A glutamate sits in a short loop of the target, an antitoxin Xre/MbcA/ParS-like toxin-binding domain-containing protein, offering a partner both its carboxylate and its backbone. The helices around it add a mixture of aliphatic and polar side chains. The binder is a nanobody, numbered sequentially along its chain like the target, without an antibody scheme. All the structures are models, so read every effect on binding as a prediction rather than a measurement.

Target sequence: MNTVYSNRPVSEEVVAKALINTKKELELSNEVVGNIIGVNASTMSRIVKNGHIKNAKTLEASLLLIRVYRSLYAILGGSHEAMRHWLTSQNKHLHGIPILQLQEMVGLVNVVQYLDAMRGRA

Starting nanobody: QVQLQESGGGLVQPGGSLRLSCAASGFTSRIFAMGWFRQAPGKEREFVAASMSRLGSTNYADSVKGRFTISTDNAKNTVYLQMNSLNSGDTAVYYCAATTKINNNPTKPSDYAYWGQGTQVTVSS

Backbone model:
């Protein structure tokens, strides 16, 4: 999945729509998603309502969370309950609970890299 | 239909104890957290305690720490509130609340989508 790195820009509205879908499908609170993408719960509520993400760092974090969702979807066969269970269970390779780690910048990157490695294994 | 049914409220003397129960039924998604709020006459609804059973964690309002204990029976989708050393400041309607959304620390009423009818606790001298 390399559309984020192409010369063609990804619409901010497309990213917001995908983020909102990720939040809905994983049943995440505004606070949790906000912590992951670096905004408070009020700002996350406005993104859900209005479909706009203006800050570049927020867009980058949003793309990473969307990538986490898509990786989990592929690995776990589309089962949203399995994905929510994975996110809330102790993970020995990540040394913690993934949904809590996602809410820190280093943790977000680590979870993305871990899931990328799982998808890349032959 | 989703329902939360509280029980165990009543009249108690200062220093006494009560145990509240709340049974949940009709949920199609797994419950993530259950909690208790209370509302005294003329006051806003305030957080008392929450259990985030999937995370293995609990949280308490400062005013009840050490006196109240929240616990769960996941097989029955039931949450309990053991209230010890009750005083007149604990007089209120106690509401059970539940959410299916993943939230680290659901301490606000807006964090919960489902609510019980409330049960009255009265601490009288």
């Amino acid at each position: 999945m390399n559309t984020v790195y192409s010369n063609r820009p990804v619409s901010e509205e497309v990213v917001a729509k995908a983020l909102i879908n990720t939040k809905k499908e994983l049943e995440l609170s505004n606070e949790v998603v906000g912590n992951i993408i670096g905004v408070n719960a009020s700002t996350m509520s406005r993104i859900v309502k209005n479909g706009h993400i203006k800050n570049a760092k927020t867009l980058e974090a949003s793309l990473l969370l969307i990538r986490v969702y898509r990786s989990l979807y592929a690995i776990l066969g589309g089962s949203h309950e399995a994905m929510r269970h994975w996110l809330t269970s102790q993970n020995k390779h990540l040394h913690g609970i993934p949904i809590l780690q996602l809410q820190e910048m280093v943790g977000l990157v680590n979870v993305v890299q871990y899931l990328d490695a799982m998808r890349g294994r032959a | 239909q989703v329902q939360l049914q509280e029980s165990g409220g009543g009249l108690v003397q200062p220093g006494g104890s009560l145990r509240l129960s709340c049974a949940a039924s009709g949920f199609t998604s797994r419950i993530f957290a259950m909690g208790w709020f209370r509302q005294a006459p003329g006051k806003e609804r305030e957080f008392v305690a929450a259990s985030m059973s999937r995370l293995g964690s609990t949280n308490y309002a400062d005013s009840v720490k050490g006196r109240f204990t929240i616990s769960t029976d996941n097989a029955k989708n039931t949450v309990y509130l053991q209230m010890n050393s009750l005083n007149s400041g604990d007089t209120a309607v106690y509401y059970c609340a539940a959410t299916t959304k993943i939230n680290n620390n659901p301490t606000k009423p807006s964090d919960y989508a489902y609510w019980g009818q409330g049960t009255q606790v009265t601490v009288s001298s």

That glutamate is E27. In the starting model, the nanobody's CDR3 lies along its loop: T100 hydrogen-bonds to target E27, K101 rests against it, I102 pairs with the loop backbone, and N104 reaches target Q103. From CDR2, R54 forms a salt bridge with target E81, while L55 lies against target T88 and I97. Each mutant is made from the parent sequence, meaning the best design so far.

Computationally, the mutant carrying R54→Q + I102→A binds far less well than the parent sequence. Glutamine removes the charge that pairs with target E81. Alanine removes most of a side chain that nestles among target L28, R84, T88 and I99 while its backbone hydrogen-bonds to target E27 and S29. The mutant has no reliable modeled pose, and either loss could be responsible. The parent stays.

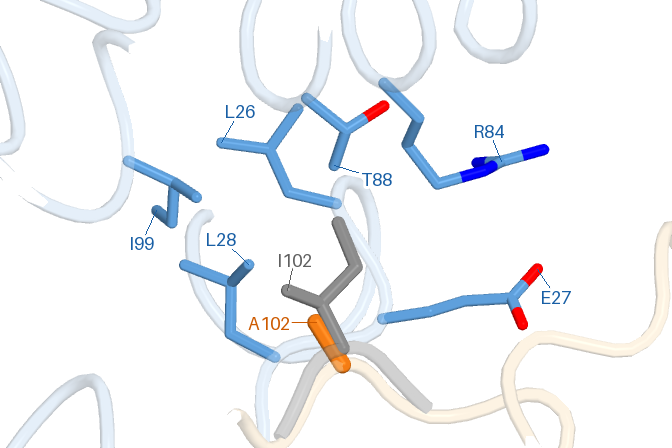
I102→A is overlaid on the parent pose, with the old side chain gray, the new one orange, and target residues including L28, R84, T88 and I99 blue. Throughout, dashed lines are the polar contacts of just the one model drawn; the text follows the consensus of the predictions, so the two can differ.

Against the parent sequence, I102→F + N104→M is predicted to make a much poorer binder. Phenylalanine keeps position 102 hydrophobic but replaces a compact branched group with a broad ring, and methionine cannot reproduce the amide hydrogen bond from N104 to target Q103. Crowding and a lost polar contact are both plausible, though the model cannot place this mutant well enough to tell. Neither mutation is kept.

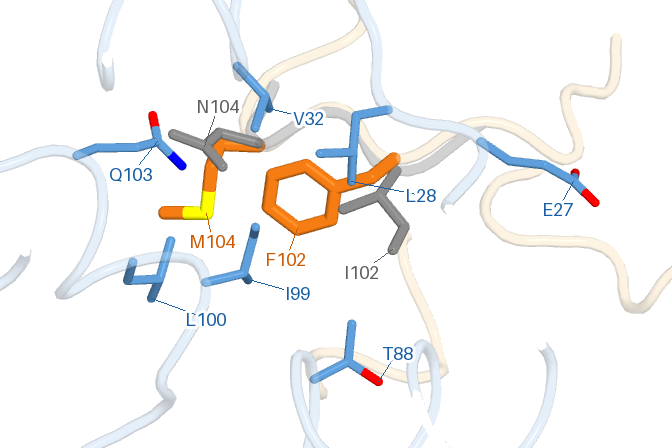
I102→F + N104→M is overlaid on the parent pose near target L28, V32, I99 and Q103.

R30→K + I102→H likely loses heavily to the parent sequence on binding. In CDR1, R30 only grazes target E81 and H85, and lysine preserves its charge. Histidine looks like the more disruptive change, since it would bring a polar ring up to target L28 and I99. With no dependable pose that remains an inference, and the pair is dropped.

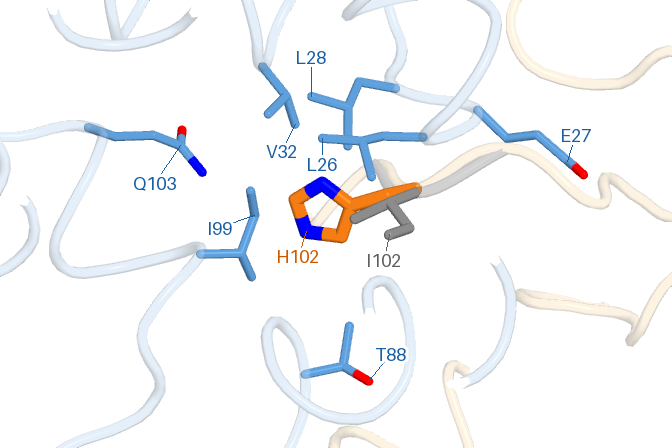
I102→H is overlaid on the parent pose among target L28, V32, T88 and I99.

The mutant with I102→A + N104→D compares very unfavorably with the parent sequence in computed binding. Alanine again strips away the isoleucine's packing surface. Aspartate has nearly the shape of asparagine, but would present a negative charge and no side-chain hydrogen-bond donor to target Q103. No convincing complex emerges, and the parent is unchanged.

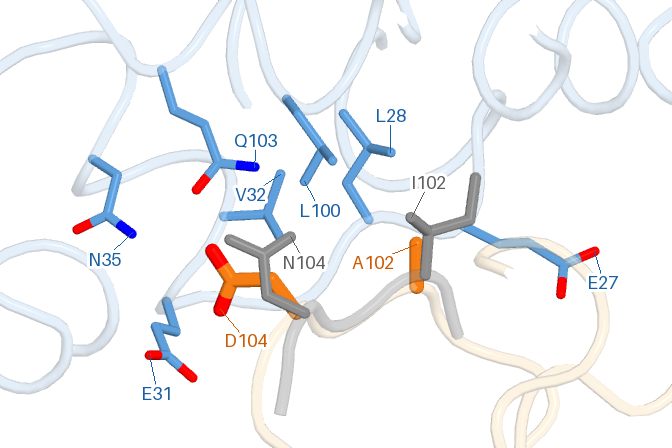
I102→A + N104→D is overlaid on the parent pose beside target L28, E31, V32 and Q103.

L55→H + I102→V is predicted to leave the nanobody much weaker than the parent sequence. Histidine puts a polar ring where the CDR2 leucine covers target T88 and I97, and valine shortens residue 102 by a single carbon. Both could erode the hydrophobic contact around target T88, but the mutant's placement is too uncertain to show it. Both are discarded.

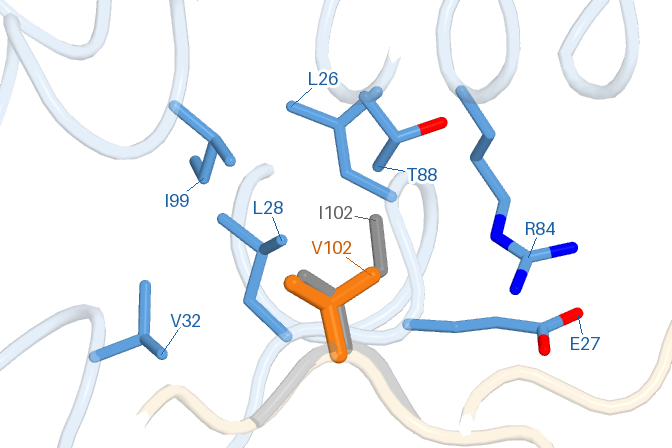
I102→V is shown with target L28, V32, R84, T88 and I99.

Against the parent sequence, S29→F + I102→G likely loses on binding by a wide margin. The nanobody's own S29, in CDR1, just brushes target E27, so phenylalanine would add bulk beside a carboxylate. Glycine deletes the side chain at 102 and probably loosens the backbone that pairs with the target loop. The model settles on no trustworthy pose, and the parent stands.

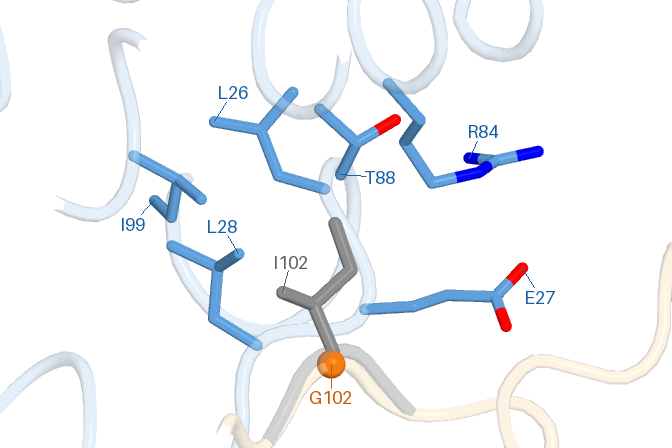
I102→G is overlaid on the parent pose near target E27, L28, R84, T88 and I99.

In the calculation, the mutant carrying T100→E + N104→L binds far worse than the parent sequence. Both original side chains make hydrogen bonds, T100 to target E27 and N104 to target Q103. Glutamate would face E27 with a like charge, and leucine has no polar group to offer Q103. The mutant cannot be placed reliably even with I102 intact, which suggests the isoleucine is not sufficient by itself. Neither change goes forward.

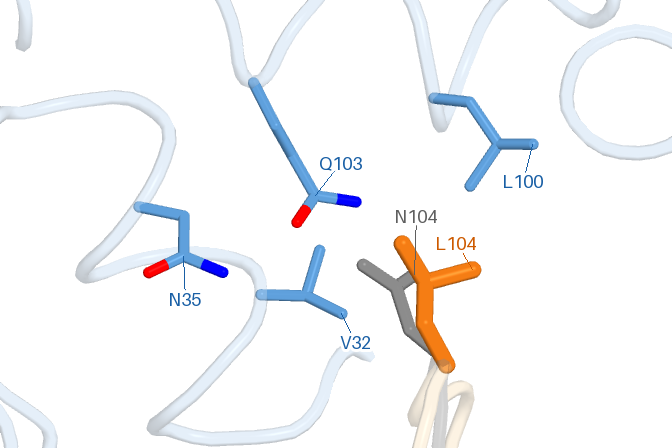
N104→L is overlaid on the parent pose beside target V32, N35, L100 and Q103.

F32→L is predicted to make a better binder than the parent sequence. This CDR1 phenylalanine hardly reaches target T88, whereas leucine sits against it. Other contacts shift too. Nanobody R30 gains a salt bridge to target E27, although it also approaches the positive target R84. Nanobody K101 moves from target E27 onto target S29 and away from target K23, and nanobody R54 no longer sits close to R84. The benefit may therefore come from this wider resettling as well as local packing. The mutant becomes the parent sequence.

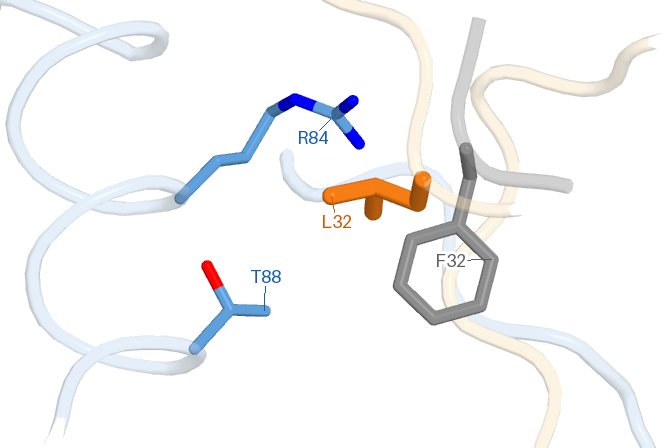
F32→L is shown with target R84 and T88.

T100→A + N105→M likely ties with the new parent sequence on binding. Alanine gives up the hydrogen bond to target E27 but keeps a backbone-mediated one to target R84. N105 only skims target E31, and methionine finds no lasting contact there. Meanwhile, nanobody R54, L55 and I102 gain packing against target T88, I97 and R84, respectively. The threonine hydroxyl seems dispensable here, or else that packing offsets its loss. The parent is retained.

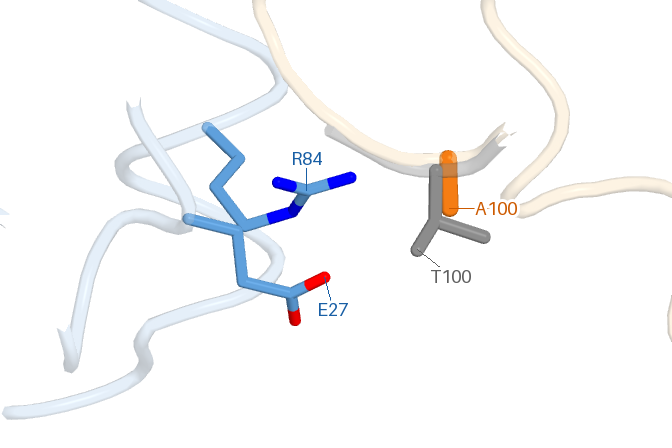
T100→A is shown with target E27 and R84.

Computationally, the mutant with R30→K + I102→V binds much less favorably than the parent sequence. R30 by now forms salt bridges with target E27 and E81, which the shorter lysine might not reproduce, and valine has less surface to offer target L28, T88 and I99. Conservative as both changes are, no credible pose results. Valine has now appeared in two very poor mutants, which casts suspicion on it without isolating it. The pair is set aside.

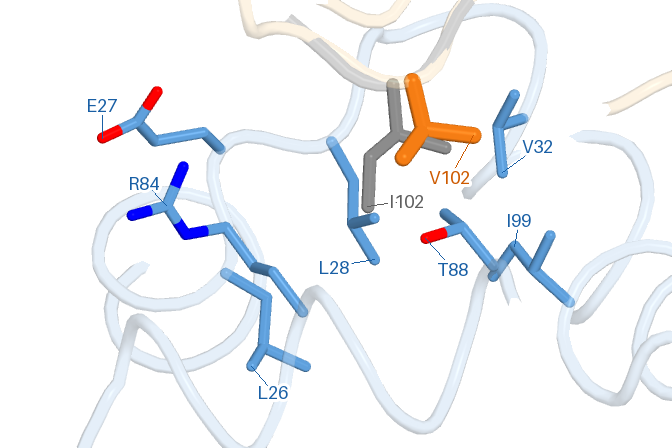
I102→V is shown amid target E27, L28, R84, T88 and I99.

Against the parent sequence, R30→F + R54→Y is expected to give a far poorer binder. Phenylalanine trades the salt bridges to target E27 and E81, and a backbone hydrogen bond to target R84, for contact with target H85. Tyrosine leans on target T88 and I99, where arginine hydrogen-bonds to H85 and T88. Nanobody L55 also slips off T88 and meets target L100. The rings may be displacing useful polar contacts and disturbing their neighbors, though their separate costs are unknown. Neither is adopted.

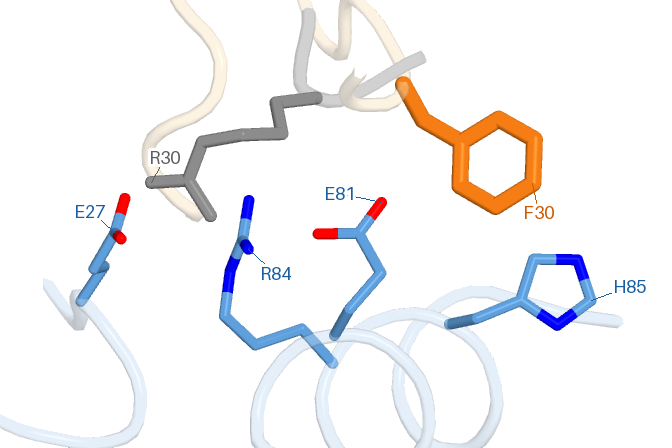
R30→F is shown with target E27, E81, R84 and H85.

K101→T + N103→S likely wins on binding over the parent sequence. These residues flank I102 in CDR3. Lysine lies against target L28 and S29, and threonine keeps only the S29 contact. Asparagine also rests on target S29, whereas serine merely grazes target S29, E31 and V32. Between them, I102 regains its packing against target R84. Smaller neighbors may let the isoleucine seat better, but the contacts explain the gain only partly, and neither mutation can take sole credit. Both join L32 in the parent sequence.

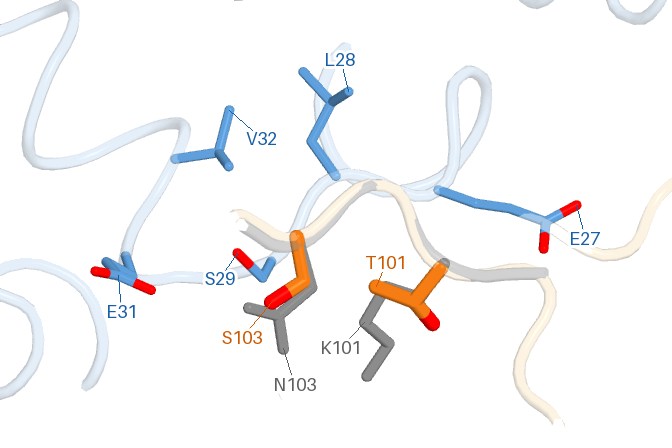
K101→T + N103→S is shown along target E27, L28, S29, E31 and V32.

The mutant carrying R30→Q is computed to bind comparably to the parent sequence. Glutamine loses the salt bridges to target E27 and E81 but keeps the backbone hydrogen bond to target R84, and nanobody R54 picks up packing on target T88. Removing the charge also ends the close approach of two positive groups, R30 and target R84, so arginine's attractions and repulsion may roughly cancel. The parent keeps R30.

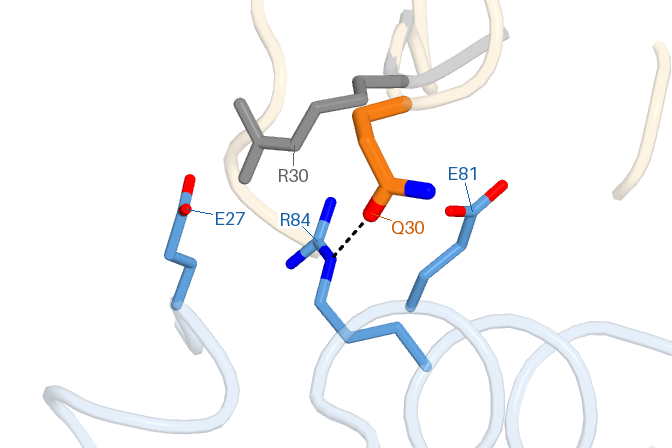
R30→Q is shown with target E27, E81 and R84.

R30→H + L32→Q is predicted to leave binding about where the parent sequence has it. Histidine lies against target E81 and hydrogen-bonds to it, in place of arginine's salt bridges. Glutamine lets go of leucine's packing on target T88 and only brushes T88 and R84, while nanobody R54 closes onto T88, perhaps compensating. CDR1 appears fairly tolerant of these changes, but the parent remains as it is.

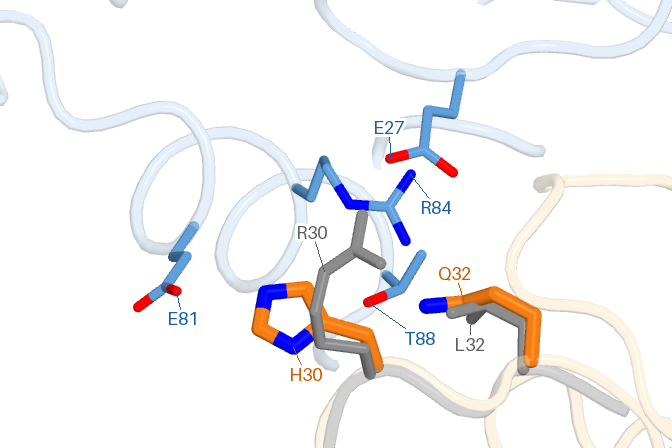
R30→H + L32→Q is shown with target E27, E81, R84 and T88.

Against the parent sequence, I102→Y likely loses a great deal of binding. Here position 102 changes alone, and there is a pose to inspect. Tyrosine keeps the backbone pairing with target E27 and S29 and still contacts target L28, T88 and I99, but it leaves target R84 and reaches target V32. In CDR1, R30 loses its salt bridge to E27 and L32 comes off T88. I infer that the large, polar-tipped ring fits only by shifting the rest of the interface. Isoleucine stays.

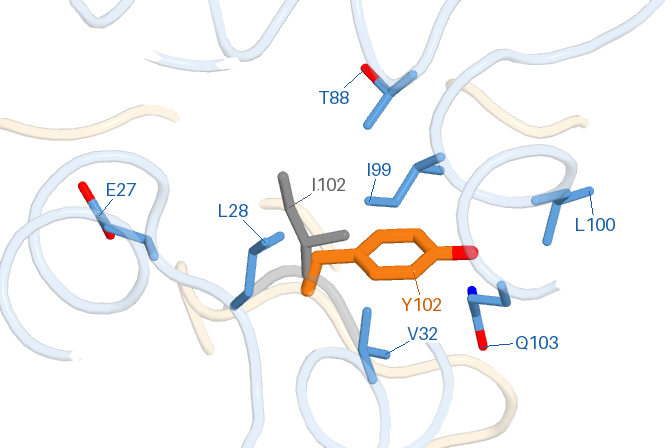
I102→Y is shown among target E27, L28, V32, T88 and I99.

Computationally, the mutant carrying R30→A + L32→F binds more favorably than the parent sequence. Alanine gives up the salt bridges, removes the positive charge beside target R84, and makes backbone hydrogen bonds with target E81 and R84. The restored phenylalanine now sits against target T88, which it scarcely reaches in the starting model. Nanobody S29 gains a hydrogen bond to target E27, while R54 loses one to target S89. Since leucine is preferred in the earlier background, the choice at 32 probably depends on its surroundings, and a small residue at 30 may let CDR1 settle closer. Both mutations are kept.

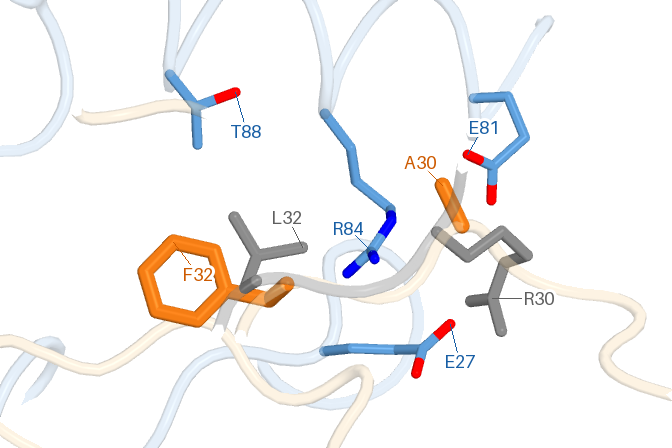
R30→A + L32→F is shown with target E27, E81, R84 and T88.

This mutant is the best design overall: QVQLQESGGGLVQPGGSLRLSCAASGFTSAIFAMGWFRQAPGKEREFVAASMSRLGSTNYADSVKGRFTISTDNAKNTVYLQMNSLNSGDTAVYYCAATTTISNNPTKPSDYAYWGQGTQVTVSS

It differs from the start by R30→A + K101→T + N103→S, position 32 having returned to phenylalanine. It is predicted to bind far better than the starting nanobody, and its interface is modeled with confidence.

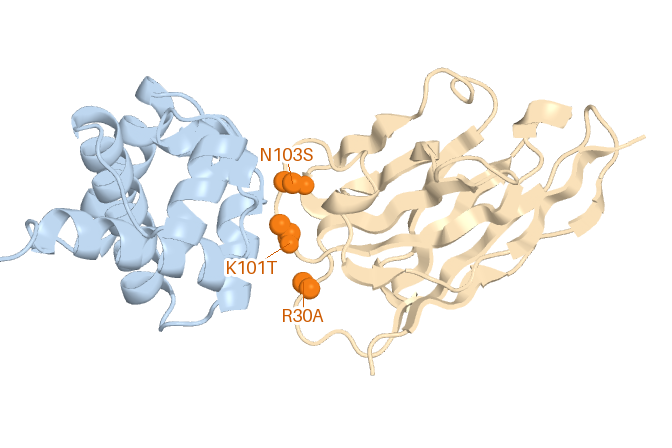
The whole final complex is shown with the target pale blue, the nanobody pale orange, and the side chains that differ from the start as orange spheres.

For this target, the predictions favor a CDR3 whose backbone pairs with target E27 and S29 and sets isoleucine 102 among target L28, R84, T88 and I99. Every mutant that replaces it, whether with something smaller, more polar or aromatic, fares much worse, although only tyrosine is tested alone. Small polar neighbors, T101 and S103, are favored as a pair. N104 supplies an amide to target Q103 and T100 a hydroxyl to target E27; the hydroxyl seems expendable, while the asparagine's own contribution is never isolated.

Around target T88, the favored design has hydrophobic side chains at 32 and 55 and a hydrogen-bonding arginine at 54. Position 30 needs no salt bridge, and does best as an alanine making backbone contacts, in company with F32. Besides replacing I102, the changes the predictions argue against are aromatic rings at 30 and 54 together, and an acid at 100, facing target E27, combined with a hydrophobic residue at 104.